# A nanobody against a TetR-type regulator-like protein

An arginine stood on one of the target's helices among leucines, alanines and a threonine, offering a binder both a positive charge and a long stem to lean on. The target was a TetR-type transcriptional regulator-like protein from Rhodobacterales, possibly a single domain of it.

Target sequence: MKNEKTASRRDKNLADIRERATKIAERIVLEQGGGALNARGLAKELGISVGSLYNAFGDLEGVVRAVNARCADRLALALRTGLAAADDEARARVIAIGEAYFDFAYSEPRRWYMLFERDSDLQLDVKTAELQEGLLEMLIRAGDGDPGNEQHRQFFLLLWASVHGLVSLACRPSIVMIKPEVARHYMHDLIKAAFRNFPETAPS

Starting nanobody: EVQLVESGGGLVQAGGSLRLSCAASGSNFSSDDFGWYRQAPGKQRVVVASISSDDFTEYSNSVKGRFTISRDNAKNTVYLQMNSLKPEDTAVYYCWLYTESGVFYWGQGTQVTVSS

Modelled complex:
Amino acid sequence: MKNEKTASRRDKNLADIRERATKIAERIVLEQGGGALNARGLAKELGISVGSLYNAFGDLEGVVRAVNARCADRLALALRTGLAAADDEARARVIAIGEAYFDFAYSEPRRWYMLFERDSDLQLDVKTAELQEGLLEMLIRAGDGDPGNEQHRQFFLLLWASVHGLVSLACRPSIVMIKPEVARHYMHDLIKAAFRNFPETAPS
Amino acid sequence: EVQLVESGGGLVQAGGSLRLSCAASGSNFSSDDFGWYRQAPGKQRVVVASISSDDFTEYSNSVKGRFTISRDNAKNTVYLQMNSLKPEDTAVYYCWLYTESGVFYWGQGTQVTVSS
């Protein structure tokens, strides 16, 4: 009885530290960039020791993963928001997702950096893999595909990669730059052209 | 079955305020994302606002600073507070919900008319 209540309070305290630390770390990333995160600064803002911070997260990379999960949630909301307002037609829904993706990259460069560009562990963790799968399934369904059909999955993954390339060259620093308004126009043309070649053998 | 019921629309003078409500039933409300879009007759659908289960909000540029989306998990209700209304805000406003299982639901809409 007493040990259960003590453990519950410690679990609640750790969850509170995790939530507060994640939000402060996210603010630092959004205001100053991902490179500004450090354990001492974060612990100081929380009013806790570095040891307590690490007890909640393991290490600083644990904090980064928590921030990335929030960045992923923000991206997902942006895509769903655009999709919710799309005309009820597959190409229109996919264009709406592409527009929201473009807008996110343009308006949320610090979150984009954390999701796609930060040099950390090269292996995707479980939460990043779940994000990719969830977004791919949403895209497939928006395009009237079947998430269980491998040809449909390959089609939409290729489309995602292609749109990502346009967005990156338009919205992010690169030795090859495309003006944002031109890249957005190209994205529409790309999606339109891709649907002319949708794999007919899989849908039938 | 998930059902969405919008209310709070009506006729209002420019500069006025309205509060839209969207009551949801049949879903795990606290885990769902919600939002609003609008459509005027003969016009394209326009994003208005959205709110995630994780406290994120999004607003279109045309309403940012004037509209506020919020949720009350205890009442299973999403609100859209619309201030400083303009004639161009005239439209049918549709609530939407996106479930944890990846399914959209839409309400039937509520009319907002802003007179000049």

All structures and outcomes here came from computational modelling, and real binding may differ. Residues are numbered sequentially along each chain, without an antibody numbering scheme.

The arginine, Arg80, formed a salt bridge with the nanobody's Asp33. Further along the helix, the target's Thr81, Ala84 and Ala85 met the nanobody's framework and CDR3. Each round applied swaps to the running best, initially the starting design.

## Round 1: Y98D

The nanobody's Tyr98, in CDR3, rested against the target's Arg80. Swapping it for aspartate was predicted to be very harmful, leaving no reliable binding mode. Aspartate could in principle pair with arginine, but its charge apparently could not replace a broad ring.

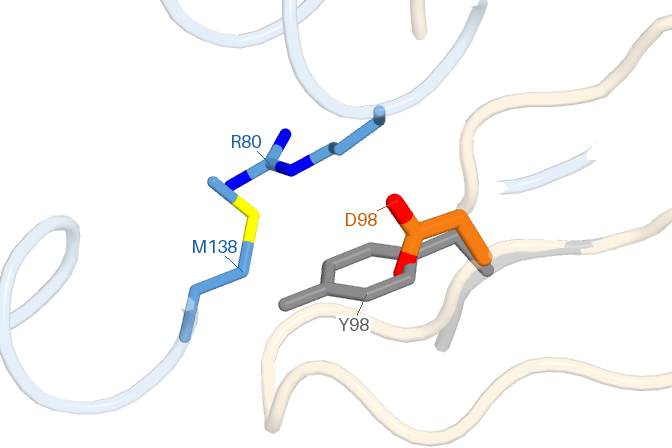
Y98D on the earlier pose near Arg80 and Met138, with the old side chain gray, the new one orange and target residues blue. Throughout, dashed lines are the polar contacts of just the one model drawn; some don't hold up in repeat predictions, and the text doesn't count them.

## Round 2: S50R

Ser50, in the nanobody's CDR2, touched the target's Leu77 and hydrogen-bonded to Thr81. Arginine here was predicted to be severely harmful. The model found no convincing complex, probably because so long a side chain could not fit against the helix.

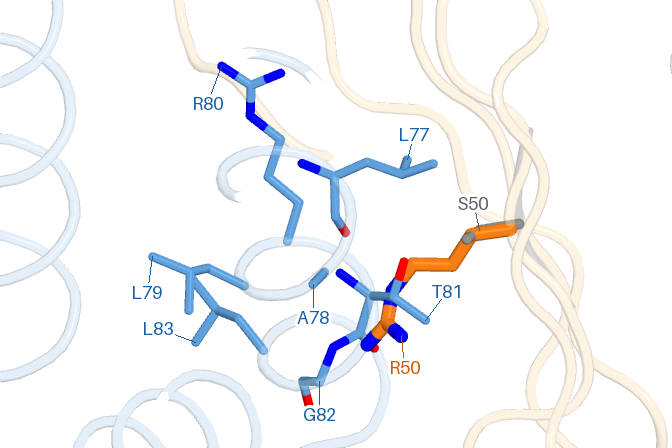
S50R on the earlier pose, beside target residues Leu77 to Leu83.

## Round 3: S52Y and Y98W

The nanobody's Ser52, in CDR2, lay against the target's Leu77, and Tyr98 against Arg80. Enlarging both was predicted to be very harmful. Docking became uncertain, and either larger ring might have crowded the interface.

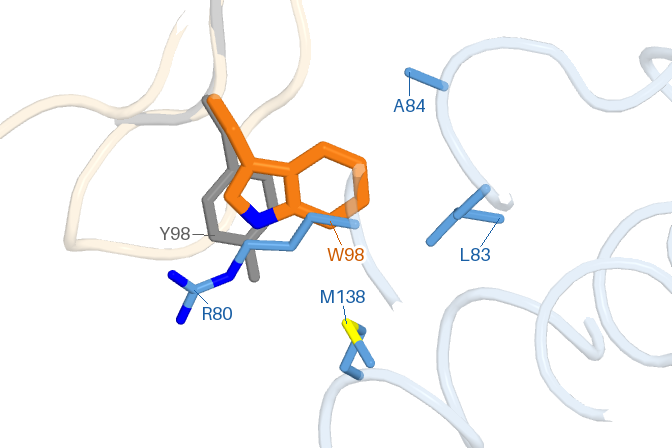
Y98W on the earlier pose, with the target's Arg80, Leu83, Ala84 and Met138.

## Round 4: S52I and D55E

Ser52 gave way to isoleucine at the target's Leu77, while Asp55, a CDR2 residue without a lasting contact, became glutamate. The prediction was strongly harmful. The nanobody adopted another pose, with Ile52 against the target's Ser49 and Glu55 grazing Lys5. Isoleucine may have been too bulky for the original fit, though the swaps were not separated.

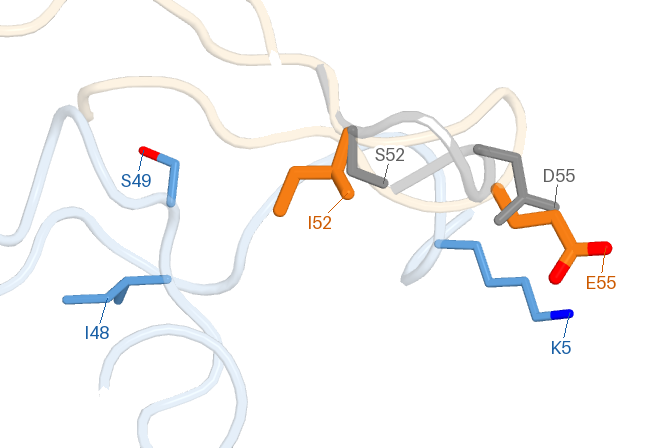
S52I and D55E near the target's Lys5, Ile48 and Ser49, with the old binder overlaid on the new pose.

## Round 5: S52T and F56L

This round replaced Ser52 along with Phe56, a CDR2 ring spread across the target's Arg70, Asp73, Arg74 and Arg111. The pair was predicted to be harmful. Thr52 kept Leu77, and Leu56 touched Asp73, Arg74 and Leu77 but neither of the other arginines. The nanobody's Asp33 also lost Leu77, and Glu58 lost Ala78, suggesting that the fit had loosened.

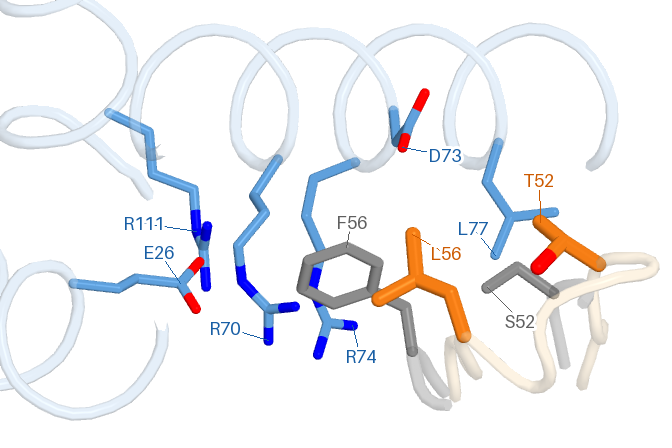
F56L and S52T among target residues including Arg70, Asp73, Arg74, Leu77 and Arg111.

## Round 6: F56I and G102F

Phe56, on the same arginine-rich patch, became isoleucine, and Gly102, which had no stable contact in CDR3, became phenylalanine. Together they were predicted to be helpful, and the variant became the running best.

Ile56 met the target's Asp73, Arg74 and Leu77, while Glu58 again lost Ala78. Phe102 reached Gly134 and Glu137 on another helical stretch. Glycine leaves a helix surface open for a ring to lie on, so this added contact plausibly mattered, although neither swap was tested alone.

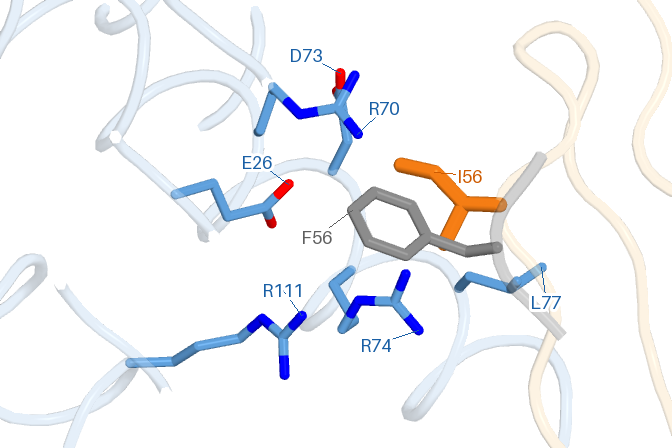
F56I among target residues including Arg70, Asp73, Arg74, Leu77 and Arg111.

## Round 7: I56T and Y98F

The nanobody's Ile56 covered Asp73, Arg74 and Leu77, and Tyr98 still leaned on Arg80. Modest as they looked, these swaps were predicted to be very harmful. No dependable pose emerged. Either the lost hydrophobic surface at 56 or the missing hydroxyl at 98 could have been responsible.

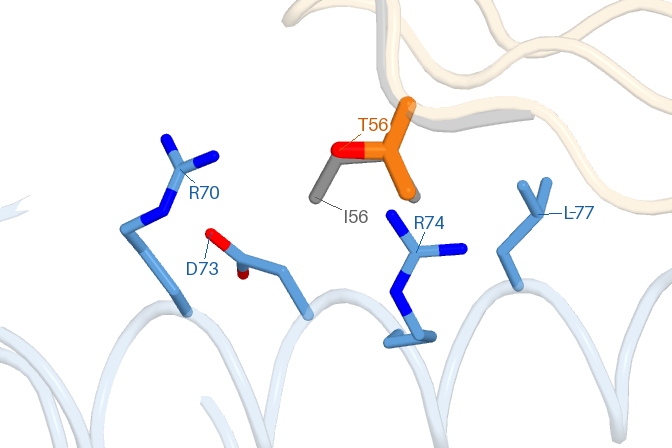
I56T on the earlier pose, with the target's Arg70, Asp73, Arg74 and Leu77.

## Round 8: T99S and F102S

Serines replaced CDR3's Thr99, which made no regular contact, and Phe102, which lay on the target's Gly134 and Glu137. The model predicted a harmful effect. Neither serine engaged the target steadily, which supported, without proving, the value of a long reach at 102.

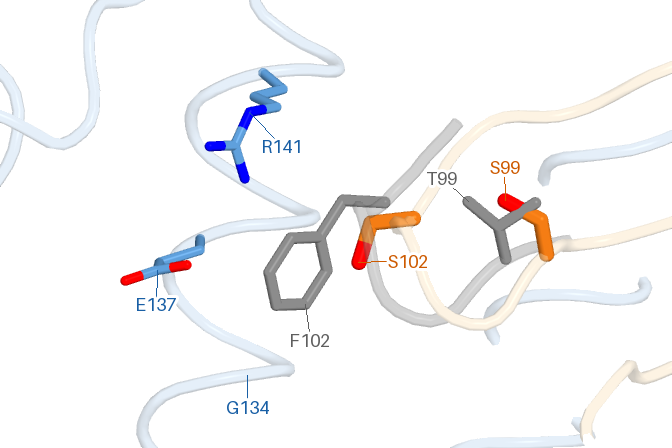
F102S and T99S, with the target's Gly134, Glu137 and Arg141.

## Round 9: S50R and F104Y

Arginine again replaced Ser50 at Leu77 and Thr81. CDR3's Phe104, nestled against the target's Arg80, Leu83 and Ala84, also gained a hydroxyl. The combination was predicted to be severely harmful, with no credible placement. S50R had done as much alone, so little could be learned about Tyr104.

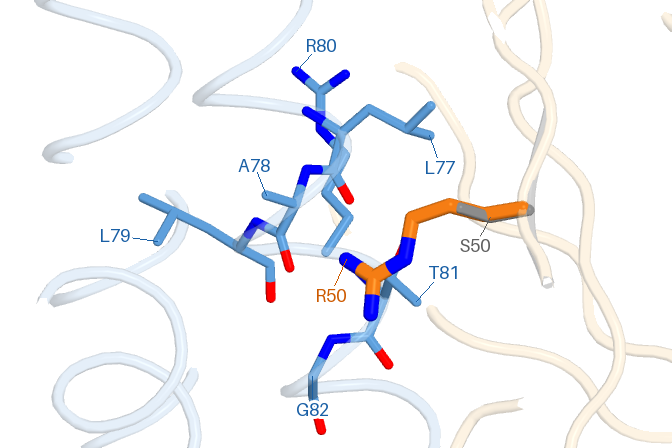
S50R on the earlier pose, beside target residues Leu77 to Gly82.

## Round 10: T57K and F102E

The backbone of CDR2's Thr57 hydrogen-bonded to the target's Arg74, and Phe102 covered Gly134 and Glu137. Introducing these two charges was predicted to be very harmful. The complex could not be modelled with confidence. Repulsion was a plausible cause at either end, with lysine near Arg74 and glutamate near Glu137.

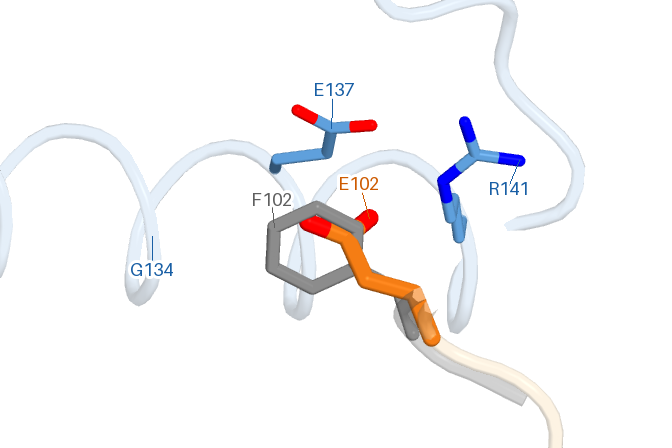
F102E on the earlier pose, facing the target's Gly134, Glu137 and Arg141.

## Round 11: S52K and E58Q

Ser52 and Glu58, both in CDR2, touched the target's Leu77, and Glu58 also formed a salt bridge with Arg74. A strongly harmful result was predicted for the pair, with no trustworthy pose. Lysine may have crowded the helix, and glutamine removed a complementary charge.

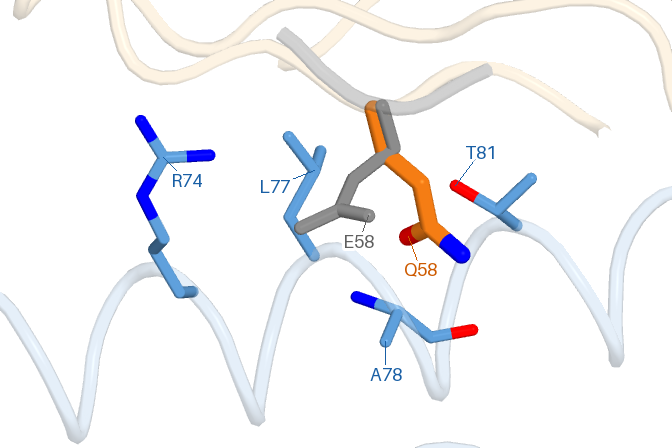
E58Q with the target's Arg74, Leu77, Ala78 and Thr81.

## Round 12: D54S

Asp54, in CDR2, sat close to another negative charge, the target's Asp73. Serine was predicted to be helpful, and this design took over as the running best. Ser54 hydrogen-bonded to Asp73, while the nanobody's Ile56 traded Leu77 for Arg70. This single swap most likely worked by turning a repulsion into an attraction.

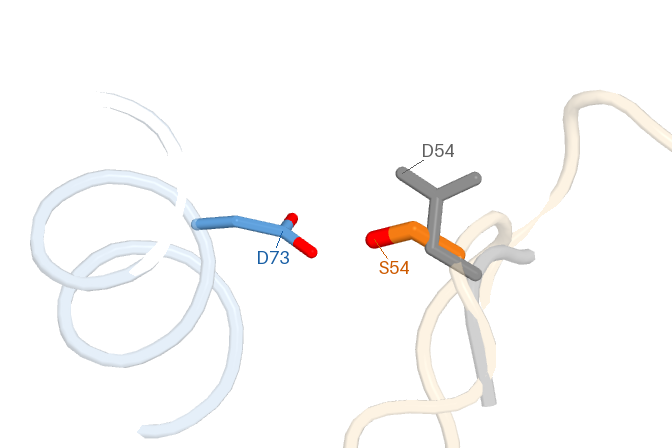
D54S beside the target's Asp73.

## Round 13: S50Q and S101D

Ser50 contacted the target's Leu77 and Thr81, whereas CDR3's Ser101 only brushed Arg141. Swapping both was predicted to be very harmful. No clear binding mode survived. Aspartate might have complemented Arg141, but glutamine was probably too large for position 50.

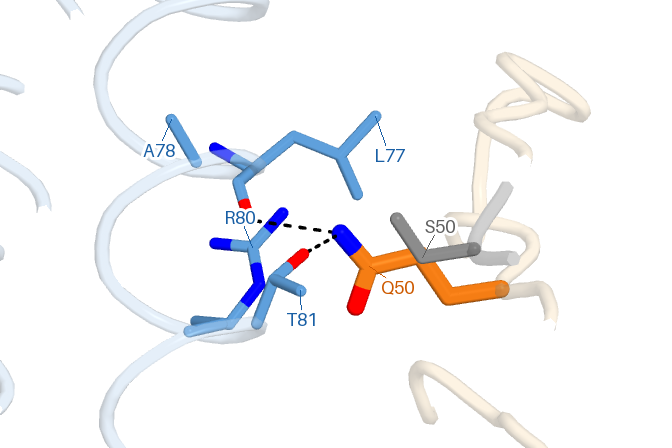
S50Q with the target's Leu77, Ala78, Arg80 and Thr81.

## Round 14: S50L

Leucine alone replaced Ser50, the hydrogen-bond partner of the target's Thr81. This was predicted to be severely harmful, and the nanobody's position became uncertain. Even a hydrophobic match for the neighbouring Leu77 did not suit the spot, pointing to size as the problem.

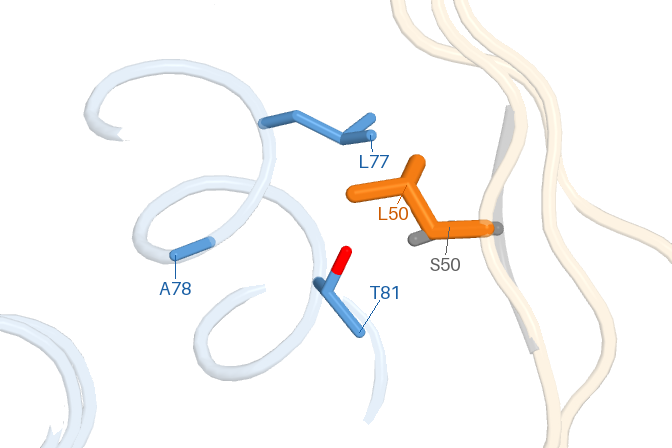
S50L on the earlier pose, with the target's Leu77, Ala78 and Thr81.

## Round 15: S50G

Glycine removed the side chain with which Ser50 met Leu77 and Thr81. The swap was predicted to be harmless but brought no gain, so serine stayed. Gly50 only skimmed those target residues and lacked the hydrogen bond. Smallness seemed to matter more here than the hydroxyl.

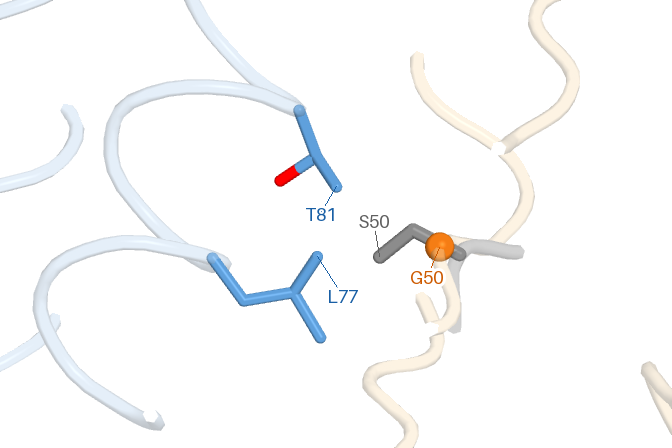
S50G next to the target's Leu77 and Thr81.

## Round 16: W96T and F104Y

CDR3's Trp96 covered the target's Thr81 and Ala84, and Phe104 adjoined it over Arg80, Leu83 and Ala84. Changing both was predicted to be very harmful. No settled pose was found. Threonine probably left a gap, and tyrosine's hydroxyl may have sat poorly on this largely nonpolar patch.

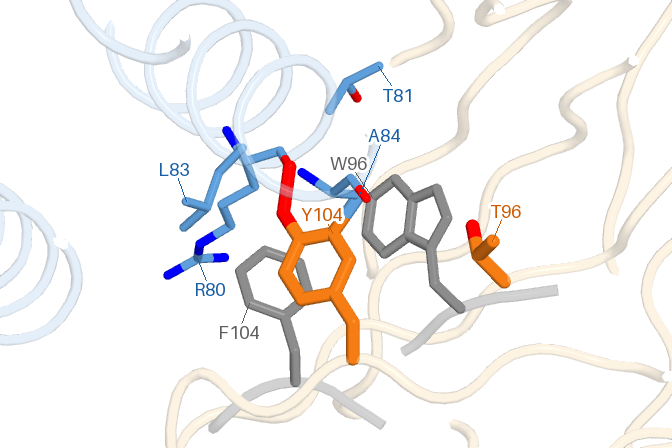
F104Y and W96T with the target's Arg80, Thr81, Leu83 and Ala84.

## Round 17: F102K

By now the nanobody's Phe102 touched the target's Gly134, Glu137 and Arg141. Lysine was predicted to be harmless, and the running best stayed unchanged. Lys102 lay along Glu137 and formed a salt bridge with it, while Ile56 lost Arg70. The charge pair apparently made up for the lost ring contacts.

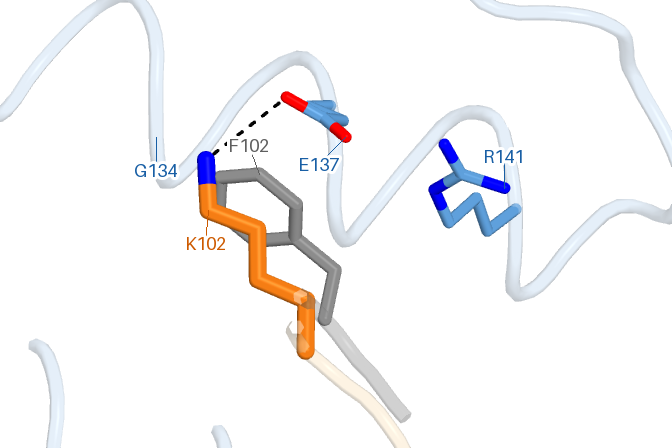
F102K with the target's Gly134, Glu137 and Arg141.

## The resulting design

The overall best came from round 12 and carried D54S, F56I and G102F. It was predicted to improve on the start, with a confidently modelled interface.

Final nanobody: EVQLVESGGGLVQAGGSLRLSCAASGSNFSSDDFGWYRQAPGKQRVVVASISSSDITEYSNSVKGRFTISRDNAKNTVYLQMNSLKPEDTAVYYCWLYTESFVFYWGQGTQVTVSS

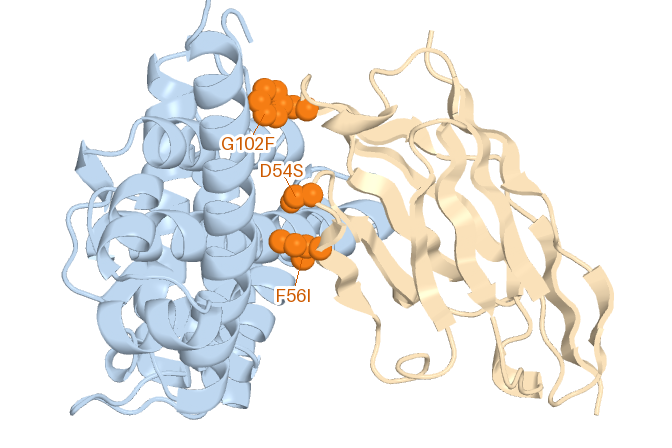
The whole final complex, with the target pale blue, the nanobody pale orange and the side chains changed from the start as orange spheres.

## What the predictions favor

The predictions favored aromatic cover over the target's Arg80 to Ala84, supplied by the nanobody's Trp96, Tyr98 and Phe104, with Asp33 pairing with Arg80. Every variant that altered those rings fared much worse, though only Y98D was tested alone. Framework residues Tyr37, Arg45, Val47 and Trp106 completed the modelled interface from Thr81 to Ala86, but were never varied.

Facing Leu77 and Thr81, the models preferred small residues: serine or glycine at nanobody position 50 and, on less direct evidence, serine at 52. Near Asp73 they favored a neutral hydrogen-bond donor at 54, with hydrophobic isoleucine accommodated at 56. Position 102 did best when it reached Glu137, through either a phenylalanine ring or a lysine charge.

The predictions argued against bulk at 50 and 52, stripping the central rings, and placing acidic side chains opposite the target's Asp73 or, probably, Glu137.